Fitting a nanobody to an acidic face of acylphosphatase

How does a binder grip a surface that mixes negative charge with small nonpolar side chains? This site on acylphosphatase sets a glutamate-rich helix beside a valine-bearing strand, and any charged or polar group buried there must make up for the water it sheds.

The target sequence is MSDDERATSDDGRVRAHVHVTGRVQGVFYRASTRDAARERGVDGWVRNLDDGRVEAVFEGPGDAVEAMVEWCETGSPAASVEGVDVASEAPEGITGFEIRR

The starting nanobody is QVQLVESGGGSVQAGGSLRLSCAASGTLDGIKFMGWFRQAPGKEREGVAALRMKRARRYYADSVKGRFTVSLDNAKNTVYLQMNSLKPEDTALYYCAASSSPGILLLPAKKYAYWGQGTQVTVSA

Numbering runs sequentially along each chain, without an antibody scheme. All structures and outcomes here come from computation, and no experiment has confirmed them.

At the start, the binder's CDR2 and adjoining framework form backbone hydrogen bonds with target V84 and V86, while its arginines make salt bridges to E66, E70, E73 and D85. CDR3 reaches target G62, E66 and V14. Each variant is compared with the working design, the best so far.

Binder G103, in CDR3, only grazes target E66. Should G103K be predicted to bind worse than the starting design? No, far better, and it becomes the working design. The lysine lies against E66 and forms a salt bridge with target D63, although binder K110 loses touch with target D3. A long, positive side chain probably suits this acidic patch, where glycine has nothing to offer.

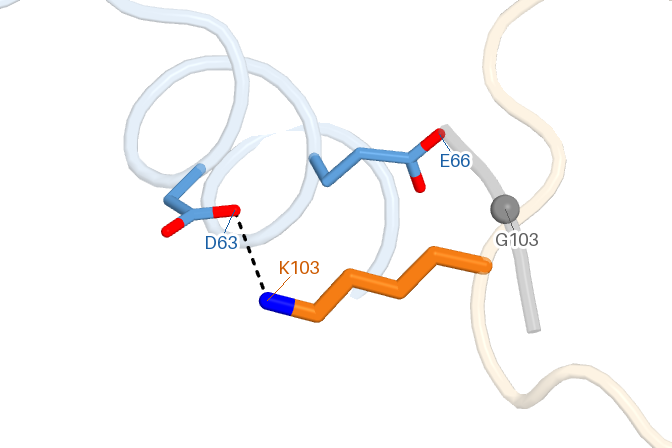
G103K with target D63 and E66, showing the old side chain in gray, the new in orange and target residues in blue. Dashes in these pictures mark polar contacts in a single prediction; a bond that most other predictions lack is treated as absent in the text.

Binder L107, also in CDR3, has no steady target contact. Would L107G be expected to raise or lower binding? Lower it, so leucine stays. Glycine makes no steady contact either, and binder K103 no longer rests against target E66. The leucine may help hold the loop's shape, which a flexible glycine could loosen.

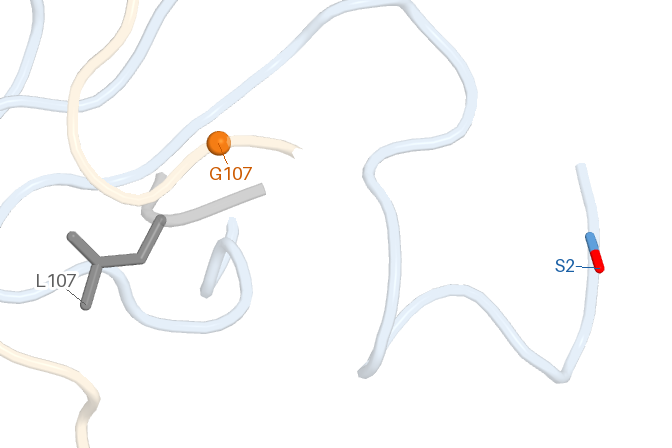
L107G with target S2.

In CDR2, binder R52 now lacks a steady partner, while R57 touches target V69 and holds E73 by a salt bridge and a backbone hydrogen bond. Is R52K+R57T good or bad for predicted binding? Good, and both swaps enter the working design. K52 takes over the salt bridge to E73, while T57 hydrogen-bonds to that glutamate and touches target V84. The pair may fit around E73 more comfortably, but neither swap can be credited alone.

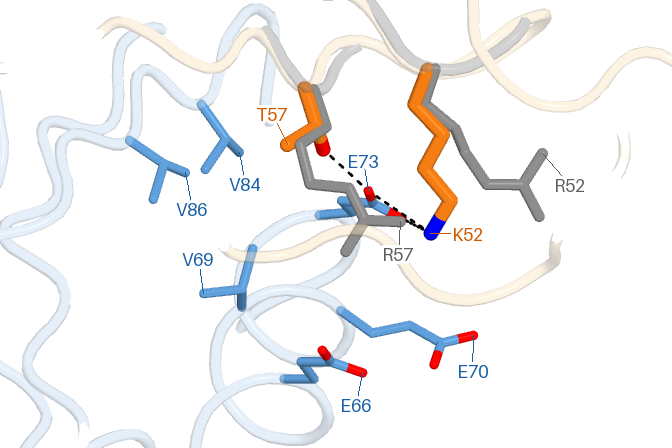
R52K+R57T with target E66, V69, E70, E73, V84 and V86.

Binder L106, in CDR3, rests against target S88. Is L106F a neutral change in the predictions? No, it is a large gain and is carried forward. The phenylalanine spreads across target V14, A16, V86, A87 and S88, and its broad ring probably covers this mostly nonpolar patch better than leucine can. Elsewhere, binder K103 gains a salt bridge to target E66, while binder K65 loses one to E89 and T57 leaves V84.

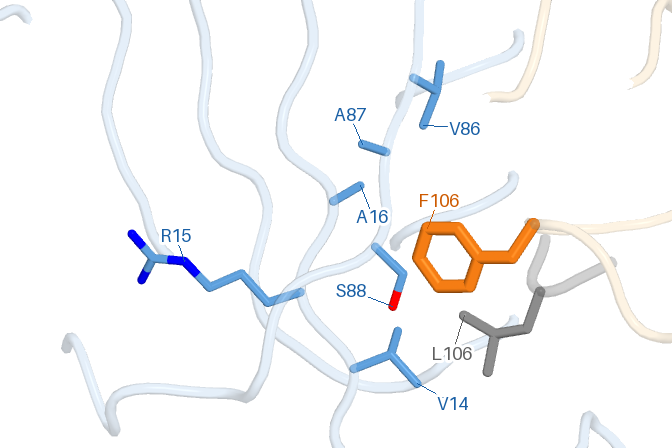
L106F with target V14, R15, A16, V86, A87 and S88.

Binder R55, in CDR2, leans on target E73. Could R55Q weaken the modelled interaction? Unlikely, since it comes out about the same, and the working design stands. Glutamine leans on E73 too, suggesting that a charge here adds little.

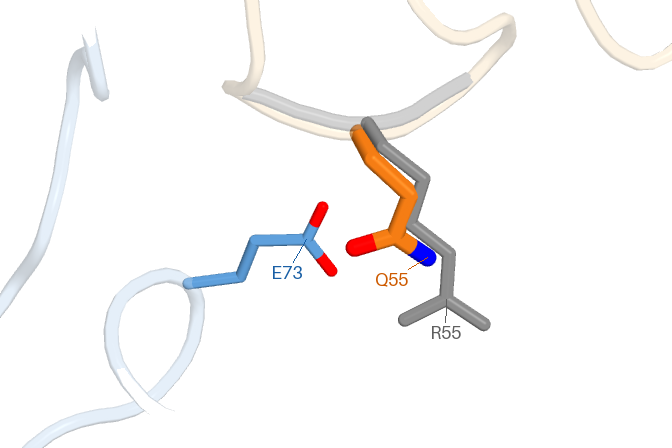
R55Q with target E73.

R55G removes that side chain from beside target E73 altogether. Should this variant be expected to bind worse? No, about the same, so R55 remains. Glycine hardly reaches E73, but the backbones of binder A56 and T57 now hydrogen-bond to it, perhaps making up the difference.

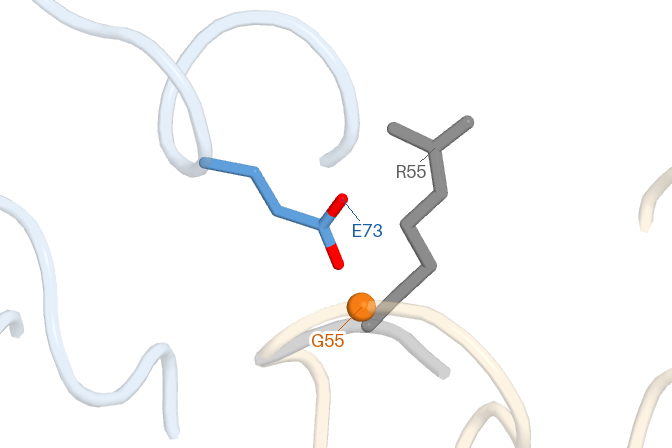
R55G with target E73.

Binder K103 now forms salt bridges with target E66 and E70, and F106 covers the patch around V14 and V86. Would K103S+F106L raise or lower predicted binding? Lower it sharply, and the variant is set aside. Serine still touches E66 but cannot form salt bridges, and leucine leaves the patch for target A7. Both losses may matter, though this variant cannot separate them.

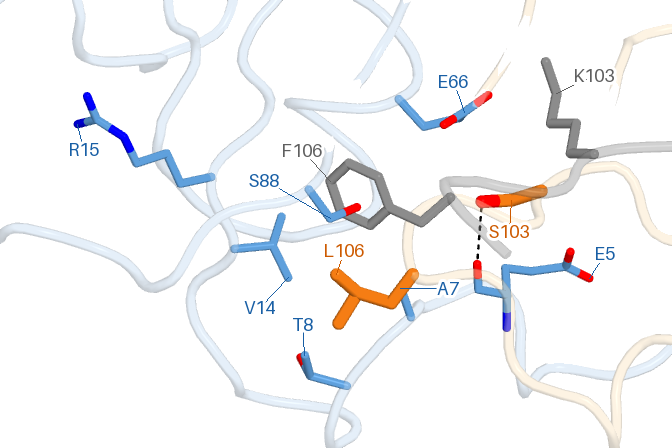
K103S+F106L with target E5, A7, T8, V14, R15, E66 and S88.

Binder T57 hydrogen-bonds to target E73. Is T57V good or bad for computed binding? Neither, so threonine is retained. Valine is similar in shape but lacks the hydroxyl, and it nestles against target V69, E73 and V84. Nonpolar contact plausibly replaces the lost bond.

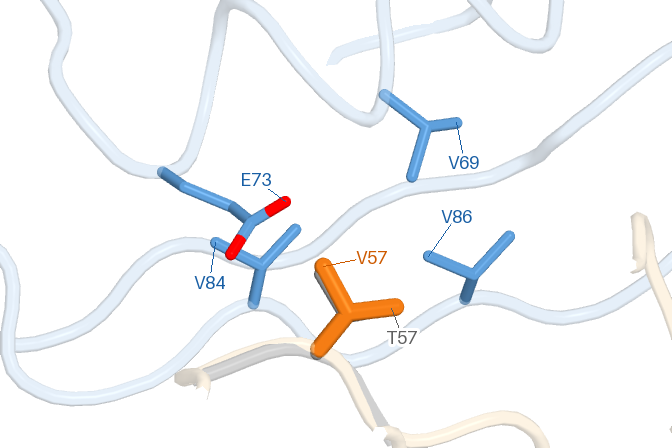
T57V with target V69, E73, V84 and V86.

Binder K110, in CDR3, just brushes target D4 and E5. Is K110S neutral for predicted binding? Yes, and the working design is unchanged. Serine has no steady target contact, so the lysine's glancing approach probably contributes little, despite the opposite charges.

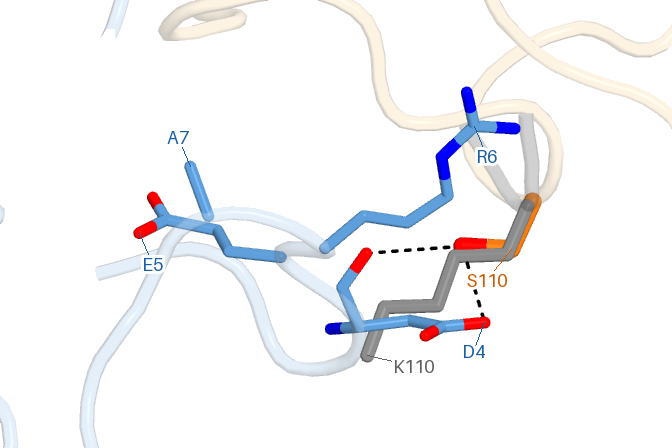
K110S with target D4, E5, R6 and A7.

Binder R55 rests on target E73, and R58, also in CDR2, pairs its backbone with V84 and V86. Could R55G+R58K weaken the predicted interaction? Unlikely, as it stays similar, and neither swap is adopted. K58 keeps the backbone bonds and the positive charge, while A56 and T57 again bond to E73 through their backbones. Binder K103 loses its salt bridge to target E66 at no evident cost, so that bridge alone is a poor guide to outcomes.

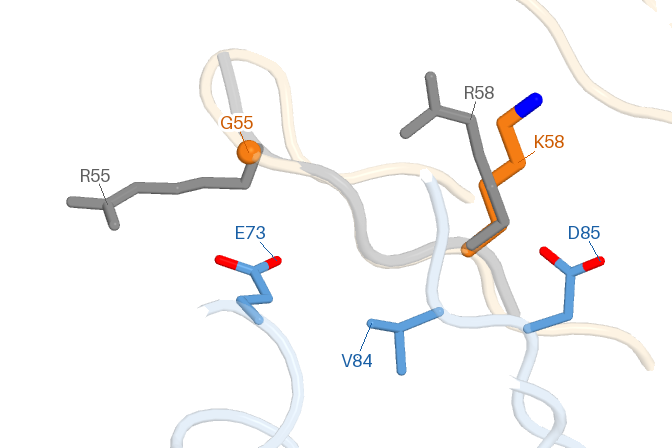
R55G+R58K with target E73, V84 and D85.

Binder Y59, in CDR2, lies against target V86, and L105, in CDR3, against G62, V65 and E66. Should Y59V+L105H be predicted to bind worse? Yes, far worse, and it is dropped. Valine scarcely reaches V86, histidine only skims E66, and binder F106 loses target A87. Packing seems to loosen on both strand and helix, though the share due to each swap is unclear.

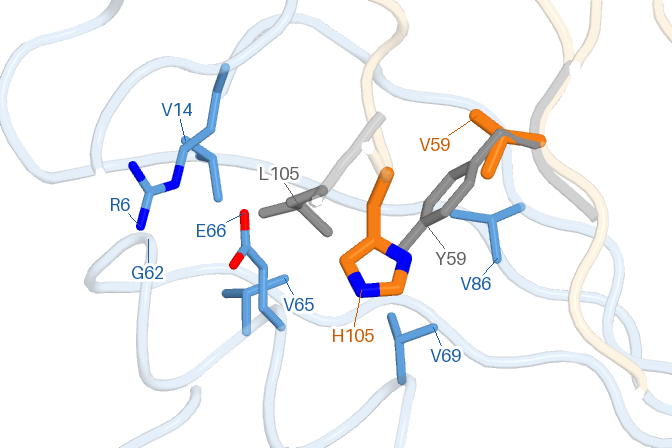
Y59V+L105H with target R6, V14, G62, V65, E66, V69 and V86.

Binder R58 bonds to the target strand through its backbone, and F106 spans the nonpolar patch. Would R58K+F106L be expected to raise or lower binding? Lower it greatly, so both residues stay. K58 preserves the backbone bonds, but L106 touches only target S88. Because R58K is tolerated alongside R55G, and L106F alone gives a large predicted gain, the missing ring is the likely cause.

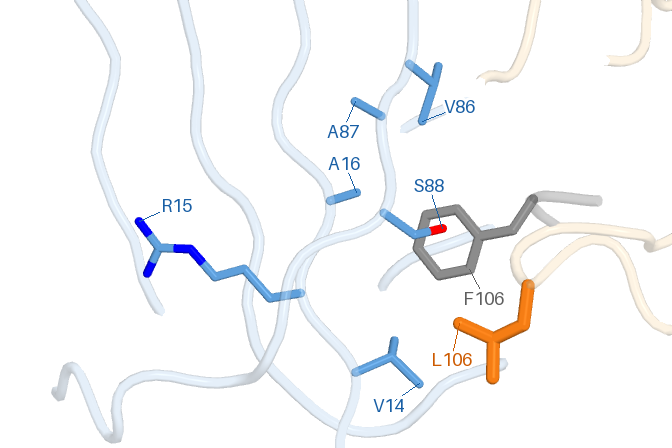
F106L with target V14, R15, A16, V86, A87 and S88.

Binder K103 lies along target E66 and pairs its charge with E66 and E70. Is K103S alone good or bad for modelled binding? Bad, and lysine is kept. Serine hydrogen-bonds to E66, but the salt bridges vanish and binder L105 loses target V65. As with glycine, a small neutral residue seems to lack the reach and charge this helix favors.

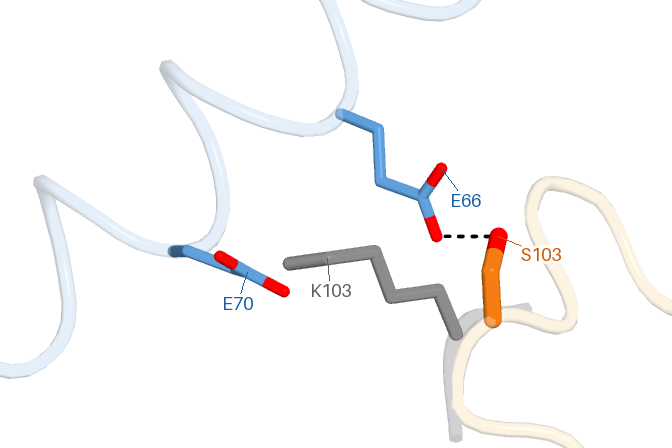
K103S with target E66 and E70.

Binder R58 meets target V84 and V86 backbone to backbone. Is R58Y neutral in the predictions? No, it is detrimental and is not kept. The backbone bonds survive, but binder A56 loses contact with target G83, Y60 with D85, and K103 its salt bridge to E66. Since lysine is tolerated, a flexible, positive side chain may suit the neighborhood of acidic D85 better than a rigid ring.

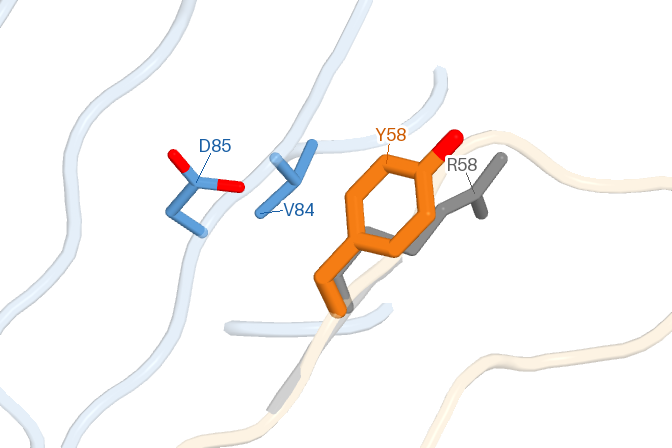
R58Y with target V84 and D85.

Binder Y59 sits against target V86. Could Y59E weaken the predicted interaction? Yes, severely, so tyrosine remains. Glutamate still touches V86, but binder F106 loses that valine, L105 loses target G62, and K103 loses its bridge to E66. A carboxylate is probably ill suited to a nonpolar spot on an acidic face, and the missing ring may also unsettle CDR3.

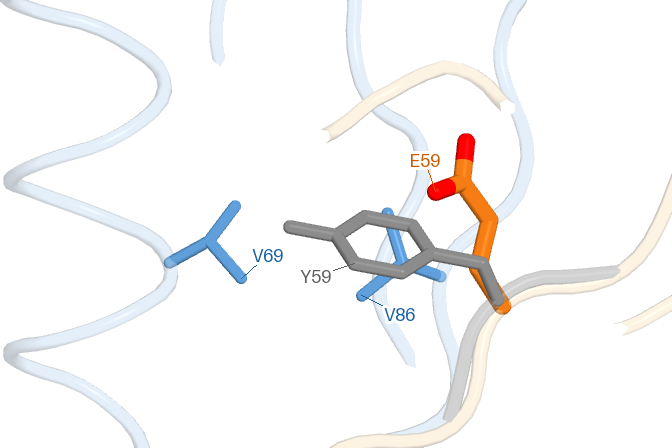
Y59E with target V69 and V86.

Y59G removes the same tyrosine from target V86 without adding a charge. Should it be expected to bind worse? Yes, far worse, and it is discarded. Glycine makes only faint contact with V86, and new backbone hydrogen bonds from binder I104 and L105 to target E66 do not compensate. Glutamate and glycine both fare badly, which points to the loss of tyrosine's bulky ring as the shared problem.

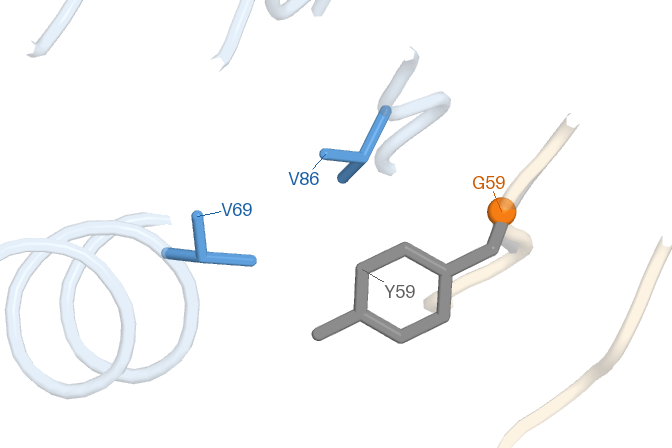
Y59G with target V69 and V86.

The best design overall carries R52K+R57T+G103K+L106F. It is predicted to bind far better than the start, with a confidently modelled interface.

Its sequence is QVQLVESGGGSVQAGGSLRLSCAASGTLDGIKFMGWFRQAPGKEREGVAALKMKRATRYYADSVKGRFTVSLDNAKNTVYLQMNSLKPEDTALYYCAASSSPKILFLPAKKYAYWGQGTQVTVSA

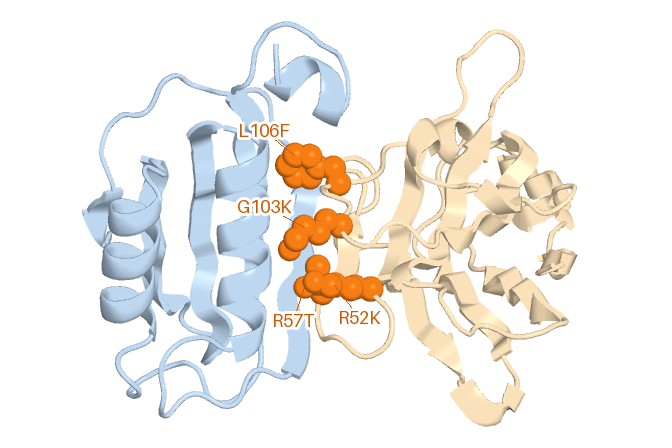
The whole final complex, with the target in pale blue, the binder in pale orange and side chains that differ from the start as orange spheres.

What, then, does this target want from a binder? The predictions favor aromatic rings on its nonpolar surface, with F106 over target V14, A16 and V86 to S88, and Y59 against V86. They favor a long, positive side chain at binder 103, facing target E66 and E70, and K52 with a small branched residue at 57 near E73. Binder A56, R58 and Y60 supply backbone pairing with the target strand, and arginine or lysine suits 58. L105 sits against the target helix, though it is never tested alone, and binder positions 55 and 110 tolerate the swaps tried. The predictions argue against shrinking 59, 103 or 106, or placing an acid at 59, tyrosine at 58 or glycine at 107.